User: What surface does this nanobody cover on diamine N-acetyltransferase?

Target: MTQDTKLSLREVTASTVRTICRLEVMEHQKRFVAPNSVSIAQAYFCEEAWFRAIYHEDTPVGFLMLHEELEKGQYFLWRFMIDKEHQGKGYGKEALQLLVDRIKGMPNATGLTLSCVPSADGPEDFYKKLDFSFTGEIDVGEKVYRLDF

Starting nanobody: QVKLEESGGGLVQAGGSLRLSCAASERSLIFFSMAWFRQAPGAEREFVAVIREFGDITYYADSVKGRFTISRDNAKVTVYLQMNNLKREDTAVYFCAVSPISSRRMFQSGRGYWGQGTQVTVSS

The predicted pose of the binder on its target:
């Protein structure tokens, strides 16, 4: 049943942007991800940025952003968050699967890369459960993970 | 067109201090991470310090922790490197870099913006 998910990746619009900017992670997670307002401001100045709001049915539950180098087929998960009131429901996994399915259809795509701070309360185990593998690289204090297609 | 202009390099005796500056030509760069790298003769360019675009979060190479301090002034779109207790091993060309992602991969992939470098020479 490949279509029983209720998640969608939606553009942020003038009518939704304030709501998306109010989404926040749990307090202890804030050191791992910028506020959505910062991410959207960065995207305004970066042509390679691509971002979406994550919706469960008609409820916004999260945000994600890529850095896309289409000509090189290089895709980096720049931002990924699920709002604190919506965590623990599998939305992060479902949203990332939707994102990966999109990237697989993109030009020259061979995988998705990310980095995260090594911390017991960080997202490392989440990405490992989604088949991301540690590349062995430590980049500016962050472990680099990759999902190959 | 983005320009990064480093200044403040020079000749200094071991134990001394220098402050490097790097001014950016575009205000939009205040939303990006700013970093210092260095390259000694015959060596690969190595990471020194980065200051992220939010929370003023900083990271330092182990070789400079406690001696170097990175900071920025968003009004002047300028990043600084205060270098104290300098050692001969700190002799290098120091490069300013700016990137949307605070990652060595992104700085070195050719997507970041780089200055032309300023020479720091530490003598005994």
């Amino acid at each position: 049943m490949t279509q029983d998910t209720k998640l969608s990746l939606r553009e942020v619009t003038a009518s939704t942007v304030r709501t998306i900017c109010r989404l926040e992670v749990m307090e202890h997670q804030k050191r791992f991800v910028a506020p959505n307002s910062v991410s959207i401001a960065q995207a305004y100045f970066c042509e390679e940025a691509w971002f979406r709001a994550i919706y469960h049915e008609d409820t916004p539950v999260g945000f994600l952003m890529l850095h896309e180098e289409l000509e090189k087929g290089q895709y980096f998960l720049w931002r990924f968050m699920i709002d604190k009131e919506h965590q623990g429901k599998g939305y992060g996994k479902e949203a990332l699967q939707l994102l990966v399915d999109r990237i697989k259809g993109m030009p020259n795509a061979t995988g998705l890369t990310l980095s995260c701070v090594p911390s017991a309360d960080g997202p490392e185990d989440f990405y490992k459960k989604l088949d991301f593998s540690f590349t062995g690289e430590i980049d500016v204090g962050e472990k680099v993970y990759r999902l190959d297609f | 067109q983005v320009k990064l202009e480093e200044s403040g390099g020079g000749l200094v005796q071991a134990g001394g201090s220098l402050r490097l500056s790097c001014a950016a030509s575009e205000r939009s760069l205040i939303f990006f991470s700013m970093a210092w790298f260095r390259q000694a003769p015959g060596a690969e360019r190595e990471f020194v310090a980065v200051i992220r675009e939010f929370g003023d979060i900083t990271y330092y190479a182990d070789s400079v922790k406690g001696r170097f301090t990175i900071s920025r002034d968003n009004a002047k779109v300028t990043v600084y490197l205060q270098m104290n207790n300098l050692k001969r091993e700190d002799t290098a060309v120091y490069f300013c870099a700016v990137s949307p992602i605070s990652s060595r991969r992104m700085f070195q992939s050719g997507r970041g913006y780089w200055g032309q470098g300023t020479q720091v020479t530490v003598s005994s």

Advisor: It covers a helix bearing target A41, Q42 and F45, a strand surface with target H67, F76 and W78, and a loop around target D139 and V140. All structures and outcomes here come from computational predictions judged at the interface, not from measurement. Numbering is sequential along each chain, and residues are the binder's unless marked as the target's.

User: How does F31->L/F54->Y fare?

Advisor: Predicted affinity increases, making this the working design. In CDR1, L31 keeps the contact with target A41 and the backbone hydrogen bond to target Q42, and adds target F45. In CDR2, the ring at 54 moves from target V33 and A34 to target A34, P35 and V38. Either edit could be responsible.

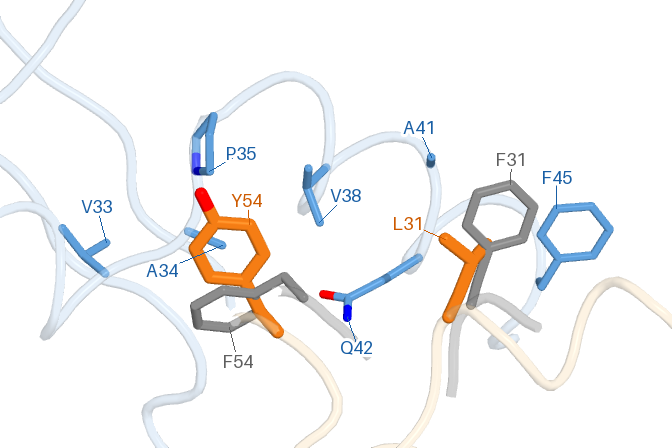
F31->L/F54->Y near target A34, V38 and F45, with old side chains gray, new ones orange and target residues blue. In every panel, a dashed line is a polar contact in that particular model; the text goes by what most predictions agree on, which may be fewer bonds.

User: What about V50->Y/I101->L?

Advisor: This candidate is a poorer predicted binder. V50 in CDR2 grazes target V140, while I101 in CDR3 rests against target H67, F76 and W78. The candidate cannot be placed reliably, so its contacts offer no explanation.

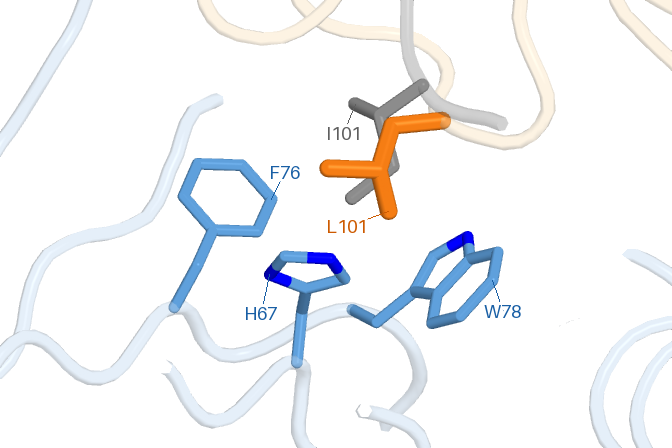
I101->L with target H67, F76 and W78.

User: And E53->Y/S109->Y?

Advisor: It underperforms in silico. Position 53 trades a salt bridge to target R79 for packing against target V38. Y109 in CDR3 gains a backbone hydrogen bond to target K72, which may not repay the lost charge pair.

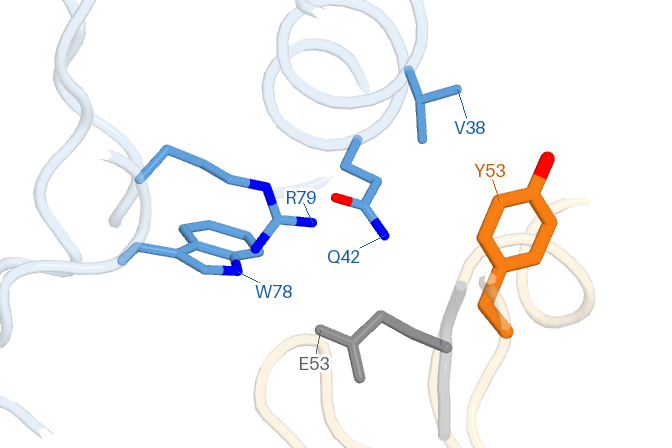
E53->Y with target V38 and R79.

User: What does Y54->G/R105->L do?

Advisor: Predicted affinity decreases. Glycine gives up the ring's packing against target A34, P35 and V38, the likelier cost, since position 105 in CDR3 only brushes the target before and after.

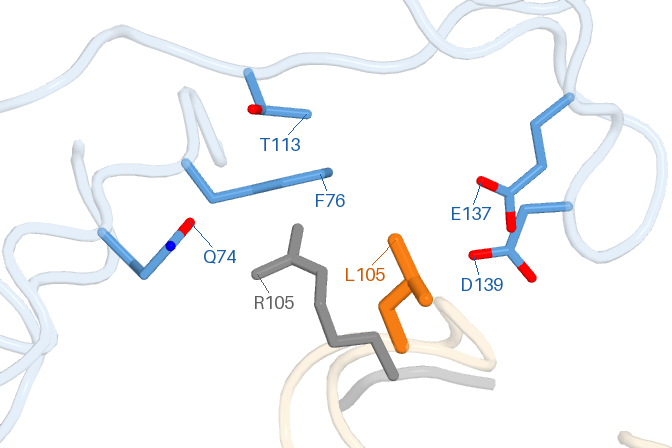
R105->L with target Q74, E137 and D139.

User: How about P100->A/S103->W in CDR3?

Advisor: It is expected to be a weaker binder. Alanine loses proline's contacts with target C46 and W78. W103 keeps the hydrogen bond to target D139 and reaches target V140, but the nanobody shifts and loses contacts elsewhere, perhaps to accommodate the bulky ring.

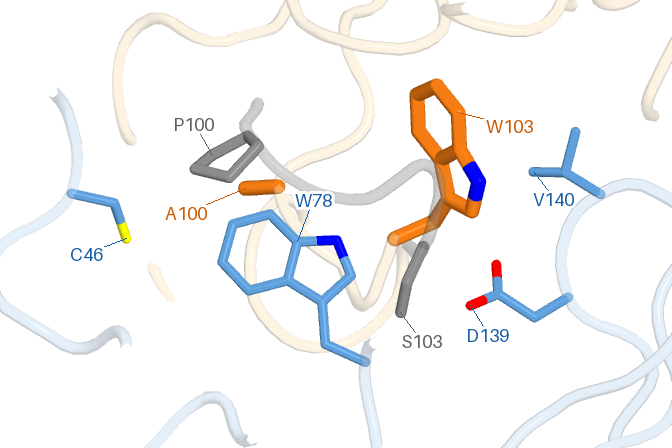
P100->A/S103->W with target C46, W78, D139 and V140.

User: And S28->L/Y54->S/I101->P?

Advisor: Predicted affinity decreases sharply. The original residues touch target F45, the patch around target A34 and the aromatic strand surface, respectively. No dependable pose emerges, so harm from removing a ring or constraining CDR3 with proline is conjecture.

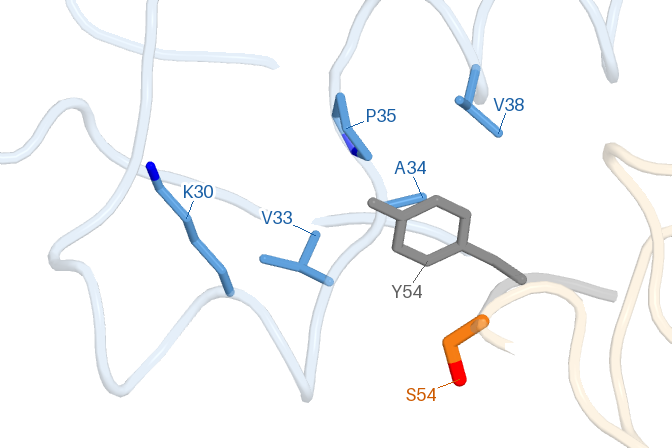
Y54->S with target A34, P35 and V38.

User: What happens with S28->M/R104->L?

Advisor: This is a better predicted binder and becomes the working design. M28 in CDR1 lies against target F45, as serine does. L104 in CDR3 keeps the backbone hydrogen bond to target D139 and adds packing against target D139 and V140. Extra nonpolar surface at either site may help.

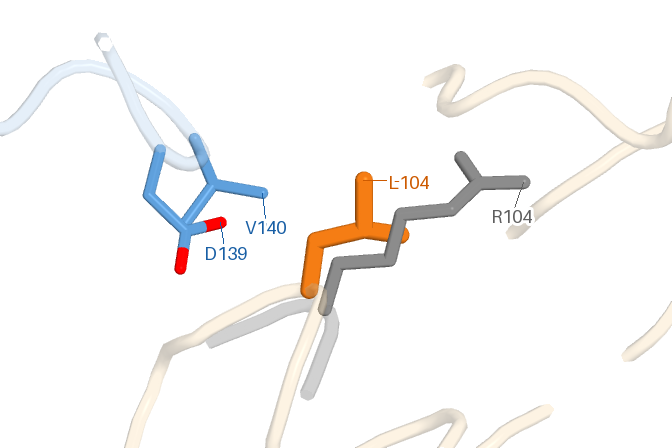
R104->L with target D139 and V140.

User: And F32->W/R105->A?

Advisor: The candidate underperforms in silico. Although larger, W32 in CDR1 keeps little of phenylalanine's contact with target F45. Alanine also removes the salt bridge that R105 now makes with target E137. Both losses could matter.

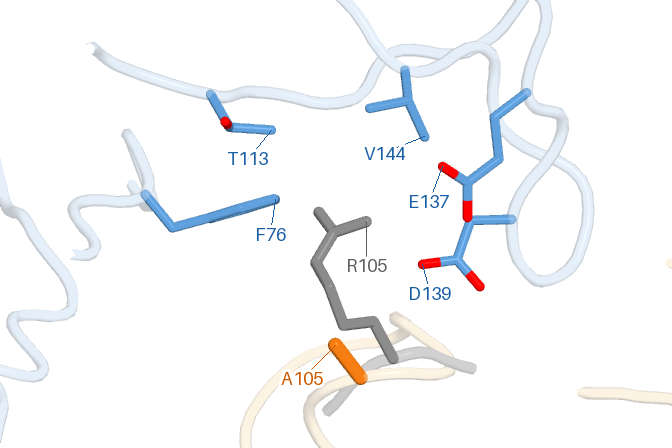
R105->A with target E137 and D139.

User: What of L31->E/S103->H/S109->P?

Advisor: It is a far poorer predicted binder. In the working design, L31 nestles against the target helix, and the serines hydrogen-bond to target D139 and K72. A charge beside target F45 could be costly, as could proline's backbone restrictions, but the new pose is too uncertain to tell.

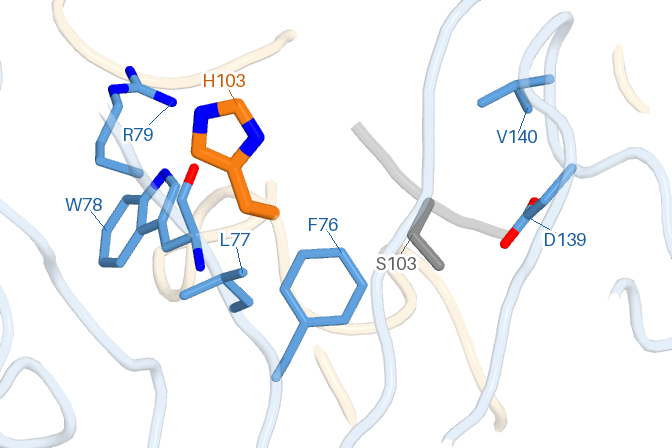
S103->H laid onto the working design's pose, with target W78, D139 and V140.

User: How does S33->N/P100->L/S102->L compare?

Advisor: Predicted affinity increases greatly, and this becomes the working design. Where proline touches target C46 and W78, L100 spans target Q42, F45 and W78. L102 turns a glancing contact into packing against target V140 and E142. Position 33 makes no steady contact either way, so the leucines probably contribute most by filling space, though neither is tested alone.

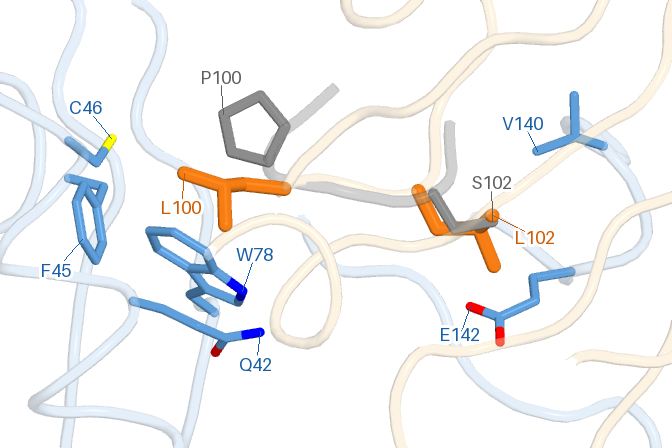
P100->L/S102->L with target Q42, F45, W78, V140 and E142.

User: And L104->S/R111->K?

Advisor: Predicted affinity is essentially unchanged, so the working design stays. L104 by now offers only its backbone hydrogen bond to target D139, which serine keeps and supplements with another. In CDR3, K111 preserves the salt bridge to target E48, suggesting that either positive side chain serves.

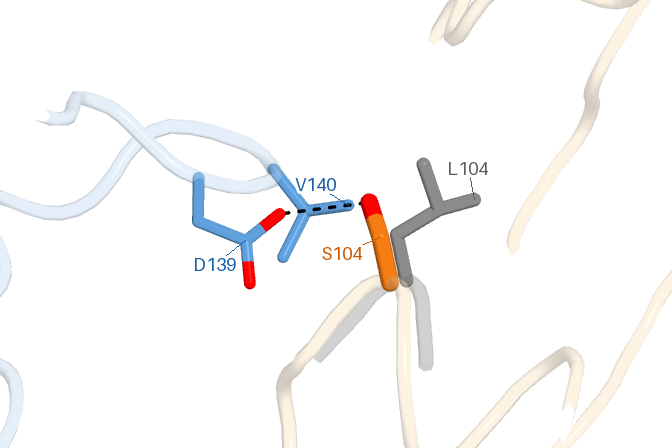
L104->S with target D139 and V140.

User: What about M28->S/L100->P/M106->R?

Advisor: It is expected to be a much weaker binder. Proline keeps target W78 but loses target Q42 and F45, and the nanobody shifts. Position 106 in CDR3 exchanges packing against target H67 for a salt bridge to target E69, while S28 still touches target F45. This fits an important role for L100 without isolating it.

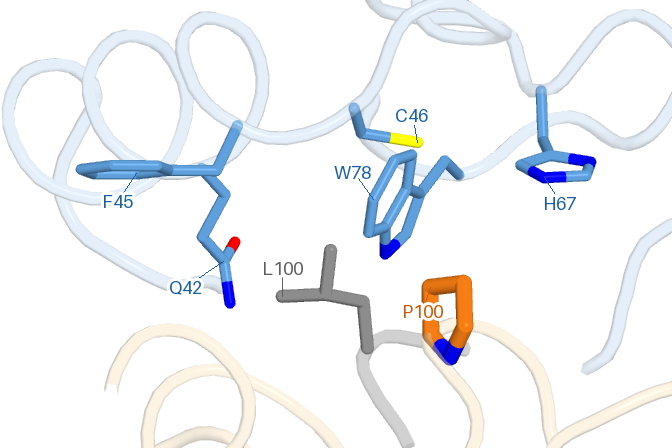
L100->P with target Q42, F45 and W78.

User: And R52->Y/Y54->F/R105->G?

Advisor: This candidate underperforms badly in silico. In CDR2, the salt bridge from R52 to target E142 becomes a hydrogen bond. Glycine removes the current links from R105 to target E69 and Q74. F54 retains target V33 and A34, so the lost charge pairs seem the likelier cause.

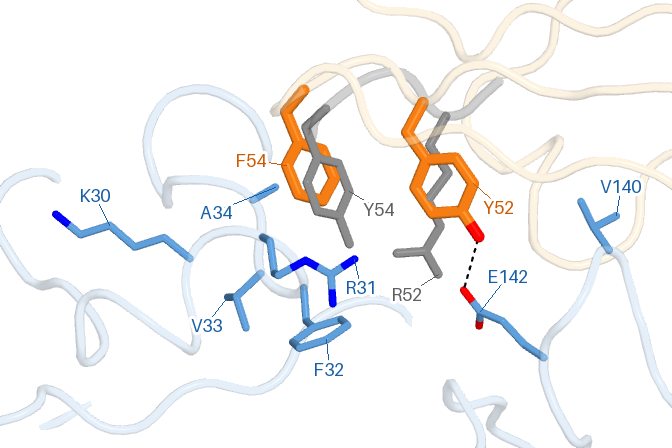
R52->Y/Y54->F with target V33, A34 and E142.

User: What does L100->S/I101->L give?

Advisor: It gives a far poorer predicted binder. Small, polar S100 touches target W78 but no longer reaches target Q42 or F45. L101 meets the same aromatic residues as isoleucine. That points toward position 100, although altered branching at 101 may also hurt.

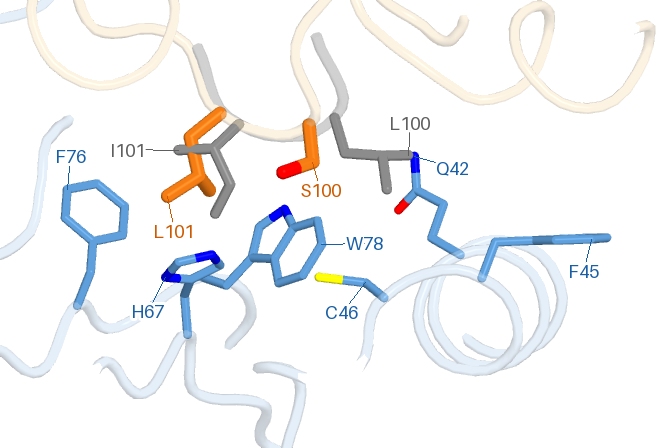
L100->S/I101->L with target Q42, F45, H67, F76 and W78.

User: How about I101->F/R111->P?

Advisor: Predicted affinity decreases steeply. F101 still meets target H67, F76 and W78, whereas P111 loses the salt bridge to target E48. The missing charge, a constrained loop or the larger ring could each contribute.

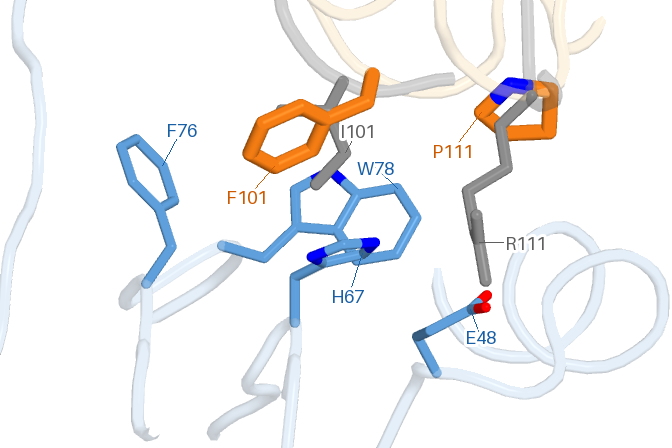
I101->F/R111->P with target E48, H67, F76 and W78.

User: And G55->W/R111->M?

Advisor: A weaker binder is expected. Where glycine in CDR2 skims target R31, tryptophan packs against target K30 and P35 and hydrogen-bonds to the nearby backbone, but Y54 leaves target V33 and A34. M111 swaps the salt bridge to target E48 for packing against target C46 and H67. The new contacts apparently fail to replace the old.

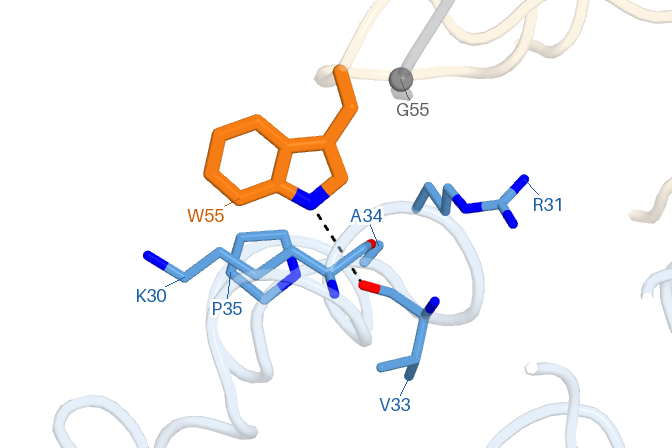
G55->W with target K30, V33 and P35.

User: What about R52->K/R111->H?

Advisor: It performs about the same in silico, and the working design stays. K52 preserves the salt bridge to target E142. H111 replaces its salt bridge to target E48 with a hydrogen bond and packing, so a polar partner may suffice there.

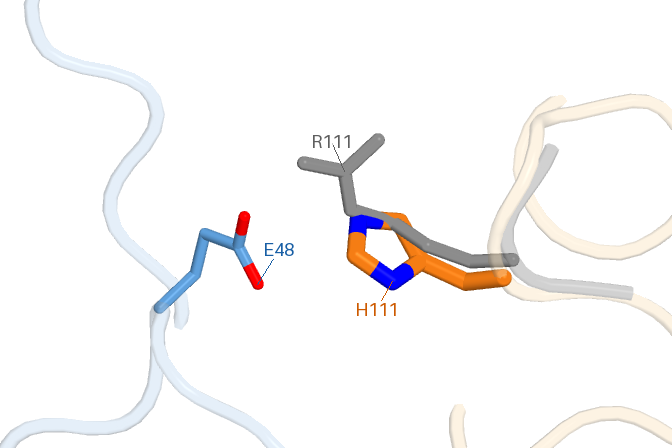
R111->H with target E48.

User: Which design is best overall?

Advisor: The working design carrying S28->M/F31->L/S33->N/F54->Y/P100->L/S102->L/R104->L is a far better predicted binder than the start, with a confidently modelled interface.

Its sequence: QVKLEESGGGLVQAGGSLRLSCAASERMLILFNMAWFRQAPGAEREFVAVIREYGDITYYADSVKGRFTISRDNAKVTVYLQMNNLKREDTAVYFCAVSLILSLRMFQSGRGYWGQGTQVTVSS

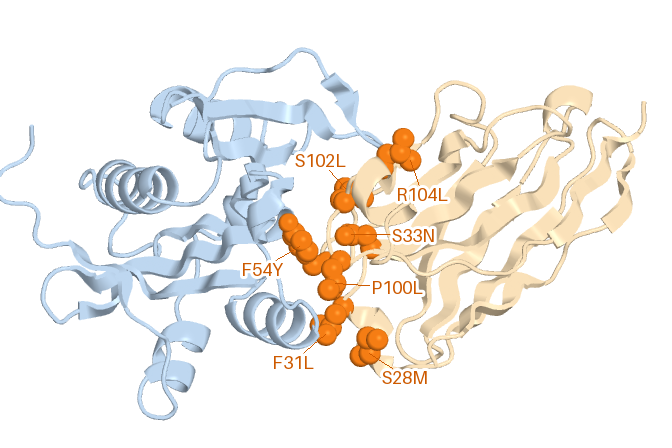
The final complex, with the target pale blue, the binder pale orange and side chains that differ from the start as orange spheres.

User: What does this target want from a binder?

Advisor: The predictions favor nonpolar side chains at the center: M28, L31 and L100 around target F45, I101 against target H67, F76 and W78, and L102 beside target V140. A ring at 54 appears to suit target V33 and A34.

Around that center, they favor a positive residue at 52 for target E142, an acid at 53 for target R79, arginine at 105 near target E69, and a positive or hydrogen-bonding residue at 111 for target E48. Position 104 holds target D139 through a backbone hydrogen bond and accepts leucine or serine.

Because the edits come in groups, these preferences are inferences. The predictions argue against shrinking 54 or 100, stripping away charge partners, introducing proline into CDR3, and adding bulky rings that displace existing contacts.